User: What surface does this minibinder cover on its target, a bacterial DUF1492 domain-containing protein?

Target sequence: MNAKTYLRQVEVLDHRIDSKIAILGNLKEMATKTTSVMSDVVVCRTRNNHSMEDVIVKIVDMQEQINRDIDRLVDLKREIMERIQAVPDQRLQSILELHYICGKTWEDIAAELGCTTSNVFKMHARALQEIEVPDFIENFQ

Starting binder: MSEKAREAAEFMVSRAEEVNGEEVSEDVRRKLFRNIVRGEDPEDVAWMFLEAAGLDDNEDVDAIAEELVEGLERILERQ

The two are predicted to dock like this:
């Protein structure tokens, strides 16, 4: 497995979780509007109780997916942090943590560490050579 | 500048494709061209390109970076 592919698993899973949270918010908004229409004694244009029940089922399903993805994210971050901490140089550790765990851009990392973006990229390339990665692709959804 | 930027981008892409044996994606090509046109520092341009092209895993990345910076500077300074 390529070191960058291994490390990028965090950002991929983070983006998936963010997307699901946004979808969950949309589903909850749909349920709130449907409930409000029904409670105002205004005739509901959707007369099928399965429509509201379907939205509620989707809310529960999405919540469970998010919870599973968060659990996987916690486990993944723990594993990757352990491998990062095995890298001897603390500056190389900081670069890997700030980018892959904290999600900072290369420019933000350079500003935070007080060095040029090219120096950040050079240290990143060195860190990739030093970090140990698993021999096979992690099972990831 | 546009002609020089295109020449510099083609030089860097050609070298990366020689090293990797794979074509550089269109997104990476556009990002490279944009950074050159903006007048970004040649060393920043080279290292940003190496990261985007996946060459930063290469054991010889420092030597490749030096070659890219020297070529980029030479092409842009021929005015």
């Amino acid at each position: 497995m390529n070191a960058k592919t291994y490390l990028r698993q965090v950002e991929v899973l983070d983006h998936r979780i963010d997307s699901k949270i946004a979808i969950l918010g949309n589903l909850k908004e749909m349920a709130t509007k449907t409930t409000s229409v029904m409670s105002d004694v205004v005739v509901c244009r959707t007369r099928n109780n399965h429509s509201m029940e379907d939205v509620i089922v989707k809310i529960v399903d999405m919540q469970e997916q998010i919870n599973r993805d968060i659990d996987r994210l916690v486990d993944l971050k723990r594993e990757i942090m352990e491998r990062i901490q095995a890298v001897p140089d603390q500056r190389l550790q900081s670069i890997l943590e700030l980018h892959y765990i904290c999600g900072k851009t290369w420019e933000d990392i350079a500003a935070e560490l007080g060095c040029t973006t090219s120096n950040v990229f050079k240290m990143h390339a060195r860190a990739l050579q030093e970090i140990e990665v698993p021999d096979f692709i992690e099972n990831f959804q | 500048m546009s002609e020089k930027a295109r020449e510099a981008a083609e030089f860097m892409v050609s070298r990366a494709e020689e090293v990797n044996g794979e074509e550089v994606s269109e997104d990476v090509r556009r990002k490279l061209f944009r950074n050159i046109v903006r007048g970004e520092d040649p060393e920043d341009v080279a290292w940003m390109f190496l990261e985007a092209a996946g060459l930063d895993d290469n054991e010889d990345v420092d030597a490749i970076a030096e070659e890219l910076v020297e070529g980029l500077e030479r092409i842009l300074e021929r005015q």

Reply: It covers a mostly helical patch, where the target's Trp106, Phe121 and Leu128 offer hydrophobic surface and its Lys4, Arg8 and Lys122 carry positive charge. The binder meets it with its third helix and the following loop. Every structure and effect described here comes from computational prediction rather than measurement.

User: The binder's loop residue Asp57 hydrogen-bonds to target Asn2 and rests against Leu128. Suppose it becomes tyrosine, Asp57Tyr. Is binding poorer?

Reply: Yes, it is predicted to be far poorer, with no reliable placement on the target. The starting loop may need a small polar residue here.

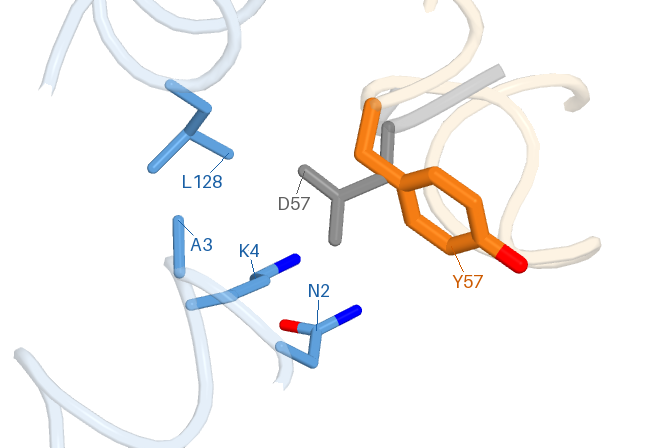
Asp57Tyr near target Asn2 and Leu128, with the old side chain gray, the new one orange and target residues blue. The close-ups each come from a single predicted structure, whose polar contacts are dashed; a bond that most other predictions lack is treated as absent in the text.

User: Binder Asp56 lies against target Lys4, forms a salt bridge with it and hydrogen-bonds to His124. Does Asp56Tyr improve binding?

Reply: No, predicted binding falls sharply, and no convincing complex emerges. A bulky, neutral ring probably cannot replace a short carboxylate serving both partners.

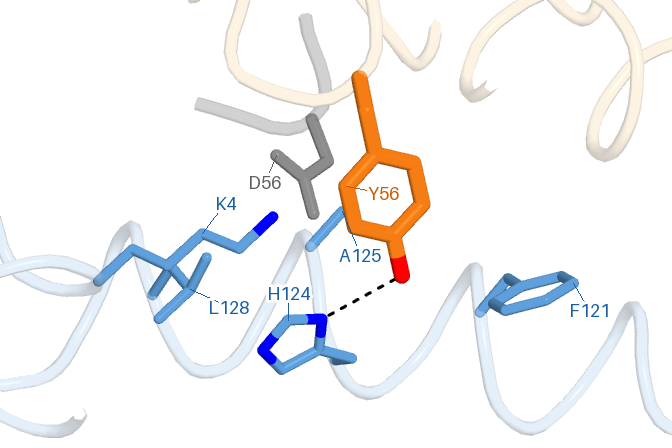
Asp56Tyr near target Lys4 and His124.

User: On the helix, binder Asp44 hydrogen-bonds to target Ser118. Binder Glu51 holds target Lys4 by a salt bridge and backbone hydrogen bond, and leans on Trp106 and Phe121. Is Asp44Ile with Glu51Asn a gain, a loss or neutral?

Reply: A predicted loss. Ile44 only grazes Ser118, while Asn51 keeps everything except the salt bridge. Either missing polar interaction could be responsible.

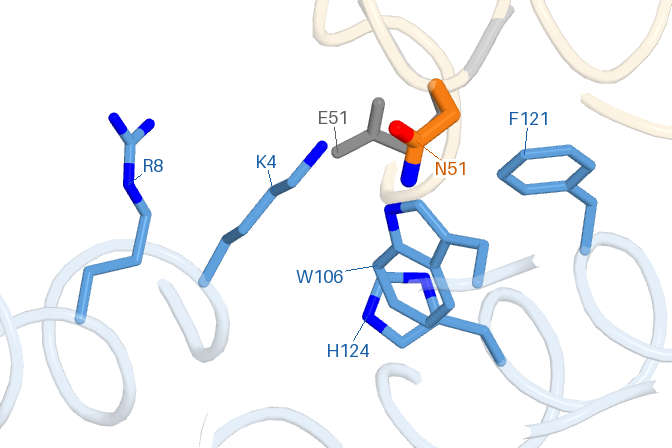
Glu51Asn near target Lys4, Trp106 and Phe121.

User: Binder Trp47 sits against target Ser118, Phe121 and Lys122. How does Trp47Tyr, with Glu51Leu at the Lys4 salt bridge, alter recognition?

Reply: Predicted recognition worsens greatly, leaving the binding position uncertain. The pair shrinks a ring and removes a charge, and this mutant cannot separate those effects.

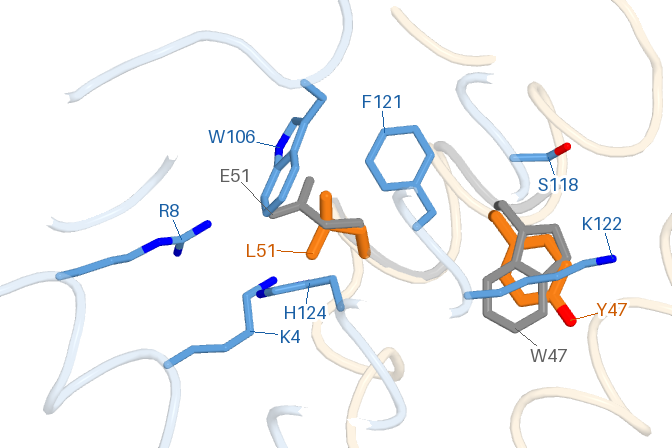
Glu51Leu and Trp47Tyr laid onto the earlier design's pose, near target Lys4, Phe121 and Lys122.

User: If Asp44Tyr replaces the aspartate bonded to target Ser118, does the binder hold on more firmly?

Reply: Yes, more firmly in the prediction, and this mutant becomes the current lead. Tyr44 lies against target Thr117 and Phe121 and hydrogen-bonds to Glu107, while binder Asp57 gains a backbone hydrogen bond to target Gln129. The ring likely helps by covering more hydrophobic surface.

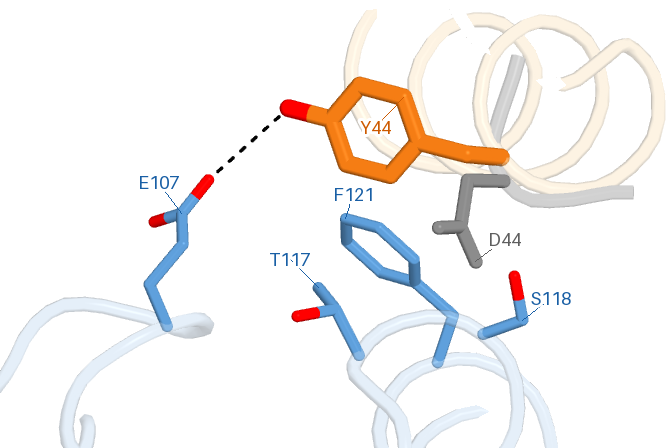
Asp44Tyr near target Glu107, Thr117 and Phe121.

User: Binder Glu43 rests on target Lys122 and pairs with its charge, and binder Glu59 just brushes target Gln129. How do you rate Glu43Asp with Glu59Arg?

Reply: Beneficial, by prediction, so both join the current lead. Asp43 keeps the salt bridge and Arg59 still only brushes Gln129, so the contacts leave the gain unexplained.

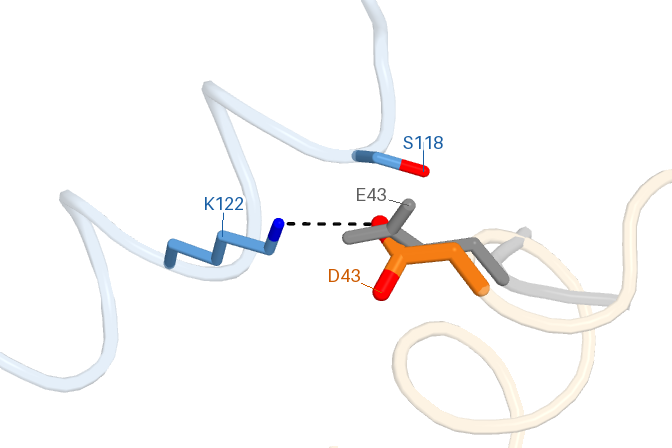
Glu43Asp near target Ser118 and Lys122.

User: Binder Met48 contacts target Phe121, as does binder Glu51, which now bridges to both target Lys4 and Arg8. Suppose Met48Ile and Glu51Trp are present. Does binding suffer?

Reply: Yes, severely in the prediction, which finds no dependable arrangement. Lost charge, tryptophan's bulk or isoleucine's branching could each contribute.

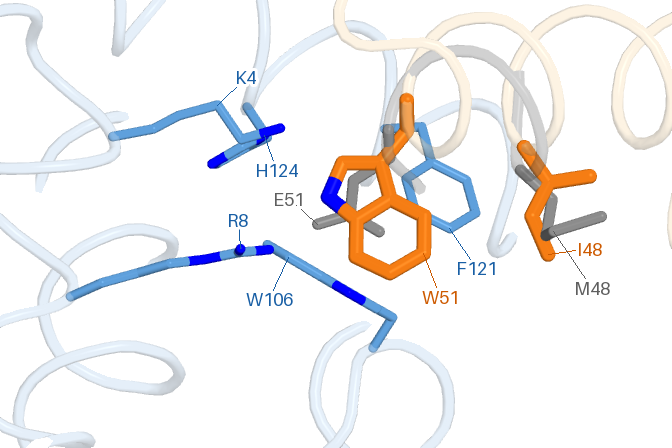
Glu51Trp and Met48Ile near target Lys4, Arg8 and Phe121.

User: Does Glu51Asp, shortening that bridging acid, improve binding alongside Asp57Tyr, where the aspartate now rests on target Asn2 and Leu128?

Reply: No, predicted binding is worse. Asp51 keeps target Lys4 and Phe121 and hydrogen-bonds to Trp106, but loses Arg8, perhaps for lack of reach. Tyr57 retains both contacts, so tyrosine can fit there in this setting.

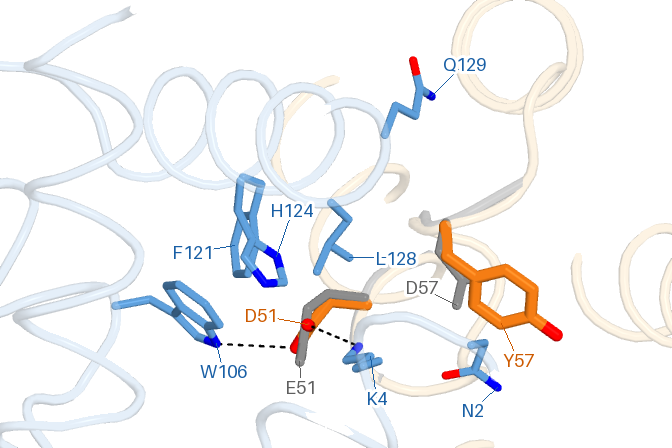
Glu51Asp and Asp57Tyr near target Asn2, Lys4, Trp106 and Leu128.

User: Binder Tyr44 covers target Thr117 and Phe121, with a backbone hydrogen bond to Ser118. Is the reversal Tyr44Asp a gain, a loss or neutral?

Reply: A computed loss. Asp44 recovers its hydrogen bonds to Ser118 but gives up the packing, which suggests that packing is worth more.

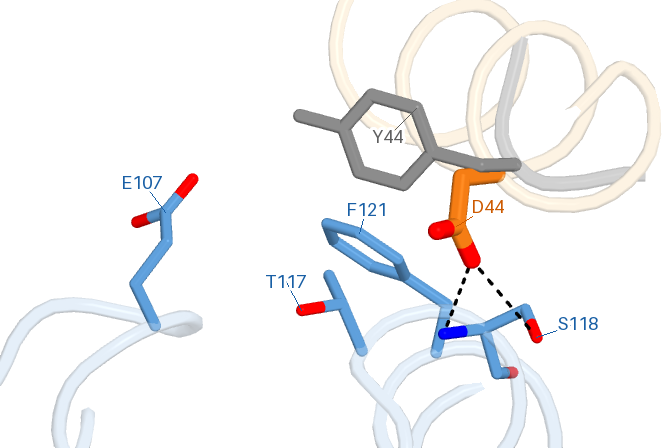
Tyr44Asp near target Thr117, Ser118 and Phe121.

User: How does recognition change if Tyr44Asp, removing that ring, comes with Asp57Gln beside target Asn2 and Leu128?

Reply: It is predicted to worsen. Asp44 again bonds to target Ser118. Gln57 keeps both neighbors, touches target Lys4 and hydrogen-bonds to the Ala3 backbone, but that evidently does not offset the missing ring.

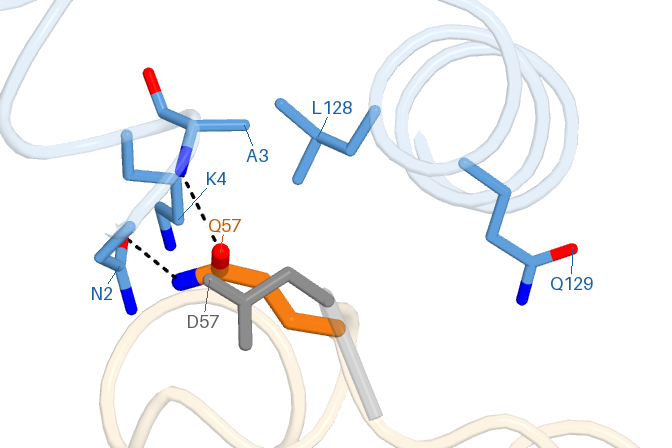
Asp57Gln near target Asn2, Ala3, Lys4 and Leu128.

User: Is the hold firmer with Tyr44Val and Glu51Gln, replacing the ring on target Phe121 and the acid facing Lys4 and Arg8?

Reply: No, it is expected to be much looser, with no trustworthy bound structure. Valine offers less surface and glutamine lacks the charge, so two anchors may weaken together.

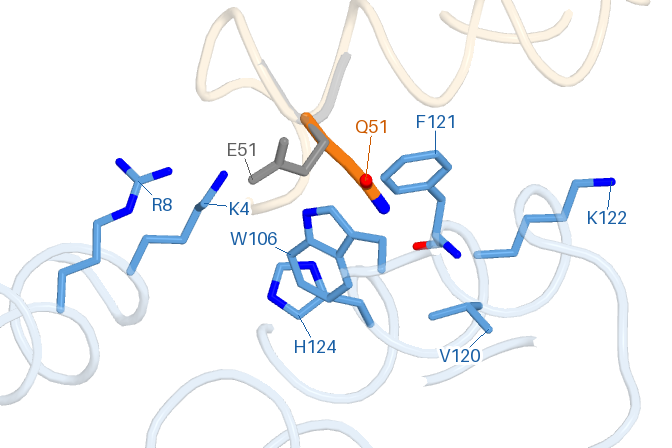
Glu51Gln laid onto the earlier design's pose, near target Lys4, Arg8 and Phe121.

User: The binder's loop residue Gly54 scarcely reaches target Lys4, and Asp62, in its fourth helix, has no lasting target contact. How do you rate Gly54Asp with Asp62Glu?

Reply: Beneficial in the prediction, and both enter the current lead. Asp54 forms salt bridges with target Lys4 and Arg8, while Glu62 still makes no stable contact. The added charge pairing is the likelier cause, though it is not tested alone.

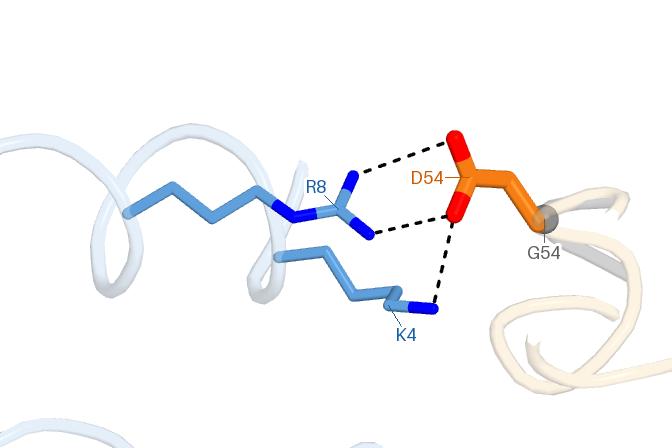
Gly54Asp near target Lys4 and Arg8.

User: Binder Tyr44 covers target Thr117 and Phe121, and binder Trp47 now covers target Phe121, Lys122 and Ala125. Suppose we have Tyr44Met and Trp47Asp. Is binding poorer?

Reply: Yes, far poorer by prediction, and the binder finds no clear position. Removing both rings and putting a charge beside Phe121 probably disrupts the hydrophobic center.

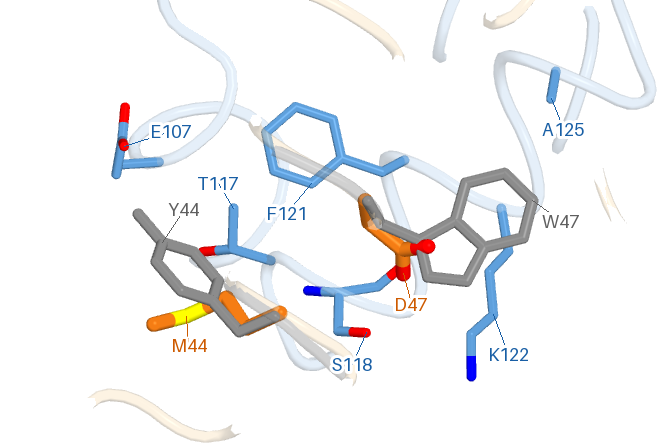
Tyr44Met and Trp47Asp laid onto the earlier design's pose, near target Thr117, Phe121 and Ala125.

User: Binder Asp56 holds target Lys4 and His124, while binder Asp57 touches target Asn2 and Leu128 and hydrogen-bonds to Ala3 and Gln129. Does Asp56Glu with Asp57Arg bind better?

Reply: No, predicted binding is much worse. Glu56 keeps Lys4 and touches target Ala125 and Leu128 but loses His124, and Arg57 merely grazes Gln129. Binder Asn58 gains a backbone hydrogen bond to Gln129, but binder Trp47 loses Ala125 and Asp54 loses Arg8. The longer side chains may shift the loop.

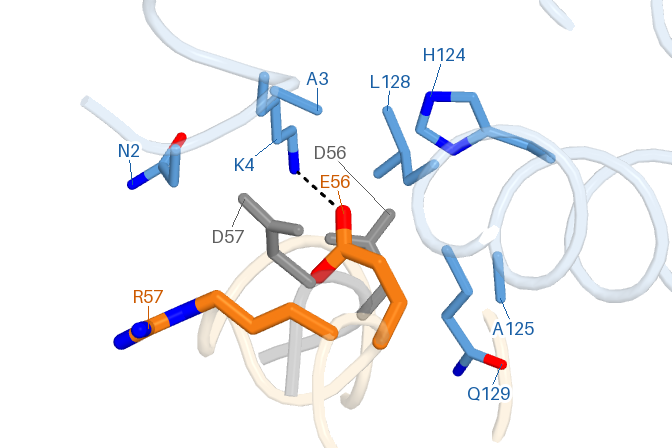
Asp56Glu and Asp57Arg near target Lys4, His124, Leu128 and Gln129.

User: Binder Glu51 now bridges to target Lys4 and leans on Trp106 and Phe121. Is Glu51Leu alone a gain, a loss or neutral?

Reply: A large predicted loss. Leu51 preserves the aromatic contacts and the backbone hydrogen bond to Lys4. Only the salt bridge disappears, which points to the charge as important.

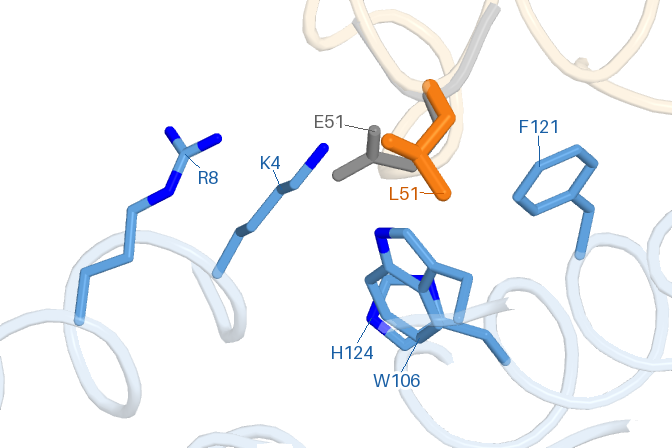
Glu51Leu near target Lys4, Trp106 and Phe121.

User: How does Trp47Tyr alone alter recognition, given that the tryptophan spans target Phe121, Lys122 and Ala125?

Reply: Predicted recognition worsens. Tyr47 keeps the first two but misses Ala125, although binder Asp57 gains a hydrogen bond to the target's Lys4 backbone. Tryptophan's broader ring probably fills this site better.

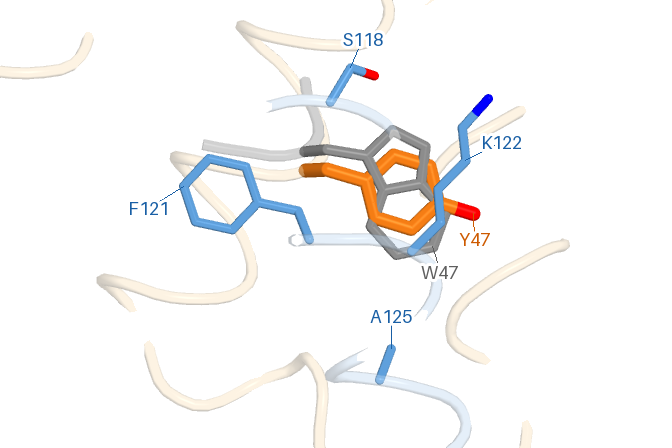
Trp47Tyr near target Phe121, Lys122 and Ala125.

User: Binder Asp43 forms a salt bridge with target Lys122. Does Asp43Glu give a firmer hold?

Reply: No, the predicted hold is about the same, so the current lead stays. Glu43 keeps the bridge and adds some packing against Lys122. Either acid seems to serve, hinting that the earlier paired gain owed more to Glu59Arg.

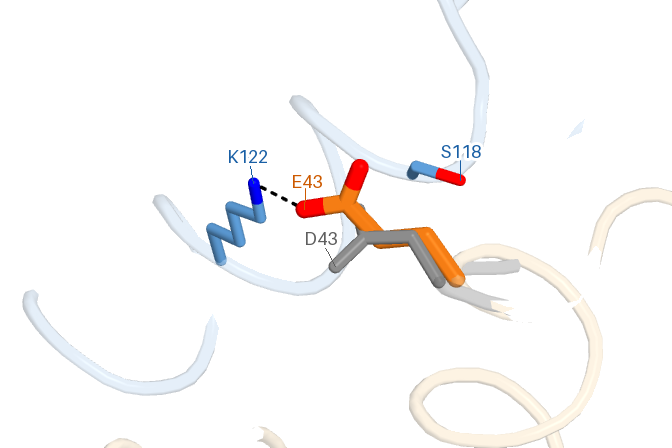
Asp43Glu near target Ser118 and Lys122.

User: Asn35, in the binder's second helix, has no persistent target contact. How do you rate Asn35His with Asp43Glu at the Lys122 bridge?

Reply: Neutral, by prediction, and neither is kept. His35 also lacks a lasting contact and Glu43 maintains the bridge, so the interface has little reason to change.

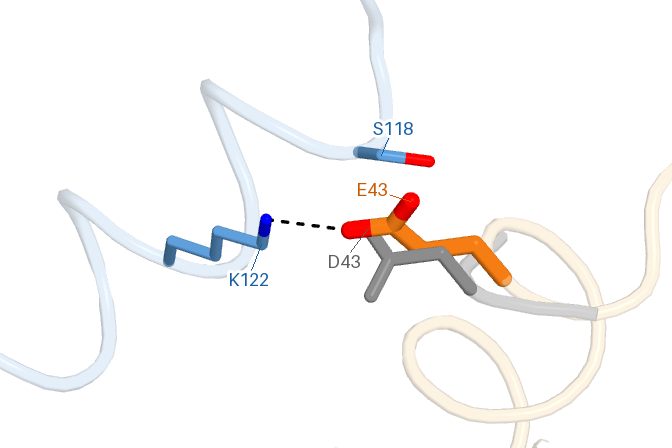
Asp43Glu beside target Ser118 and Lys122.

User: Suppose Asp43Glu, at that same bridge, comes with Tyr44Leu, replacing the ring on target Thr117 and Phe121. Is binding poorer?

Reply: No, it is predicted to be about as good, and the current lead stays. Glu43 bridges to and rests on Lys122, while Leu44 covers both of tyrosine's partners. Hydrophobic coverage apparently matters more here than an aromatic ring.

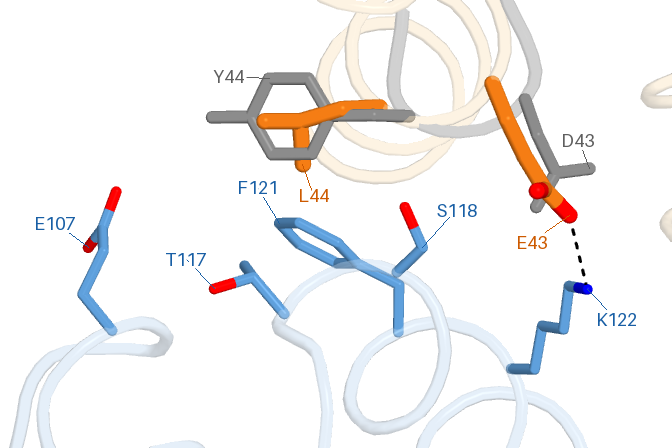
Tyr44Leu and Asp43Glu near target Thr117, Phe121 and Lys122.

User: Which design is best overall?

Reply: The one carrying Glu43Asp, Asp44Tyr, Gly54Asp, Glu59Arg and Asp62Glu. It has a confidently modeled interface and is predicted to bind far better than the starting design.

Final binder: MSEKAREAAEFMVSRAEEVNGEEVSEDVRRKLFRNIVRGEDPDYVAWMFLEAADLDDNRDVEAIAEELVEGLERILERQ

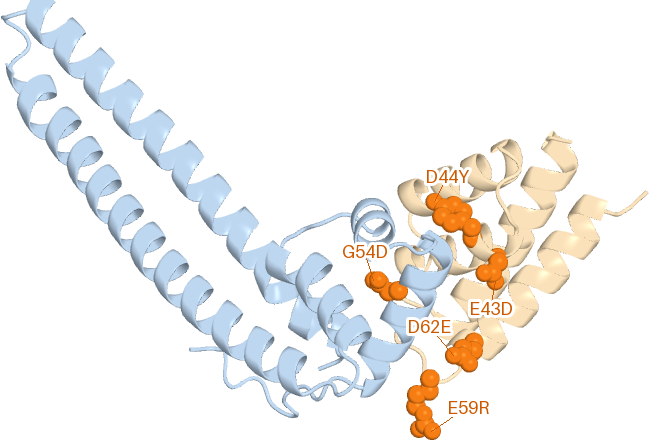
The whole final complex, with the target pale blue, the binder pale orange and side chains that differ from the start as orange spheres.

User: What does this target want from a binder?

Reply: The predictions favor a hydrophobic center flanked by acids. Around target Phe121, they favor tryptophan at binder position 47 and tyrosine or leucine at 44. Binder Met48 also sits there, but is never changed alone.

Facing target Lys4 and Arg8, they favor binder Glu51, Asp56 and probably Asp54, with Asp56 also reaching target His124. Either acid at binder position 43 suits target Lys122. Aspartate remains the safest choice at 57, beside target Asn2 and Leu128.

They argue against removing the charge at binder position 51, shrinking Trp47, returning 44 to aspartate, or crowding 56 and 57 with large side chains.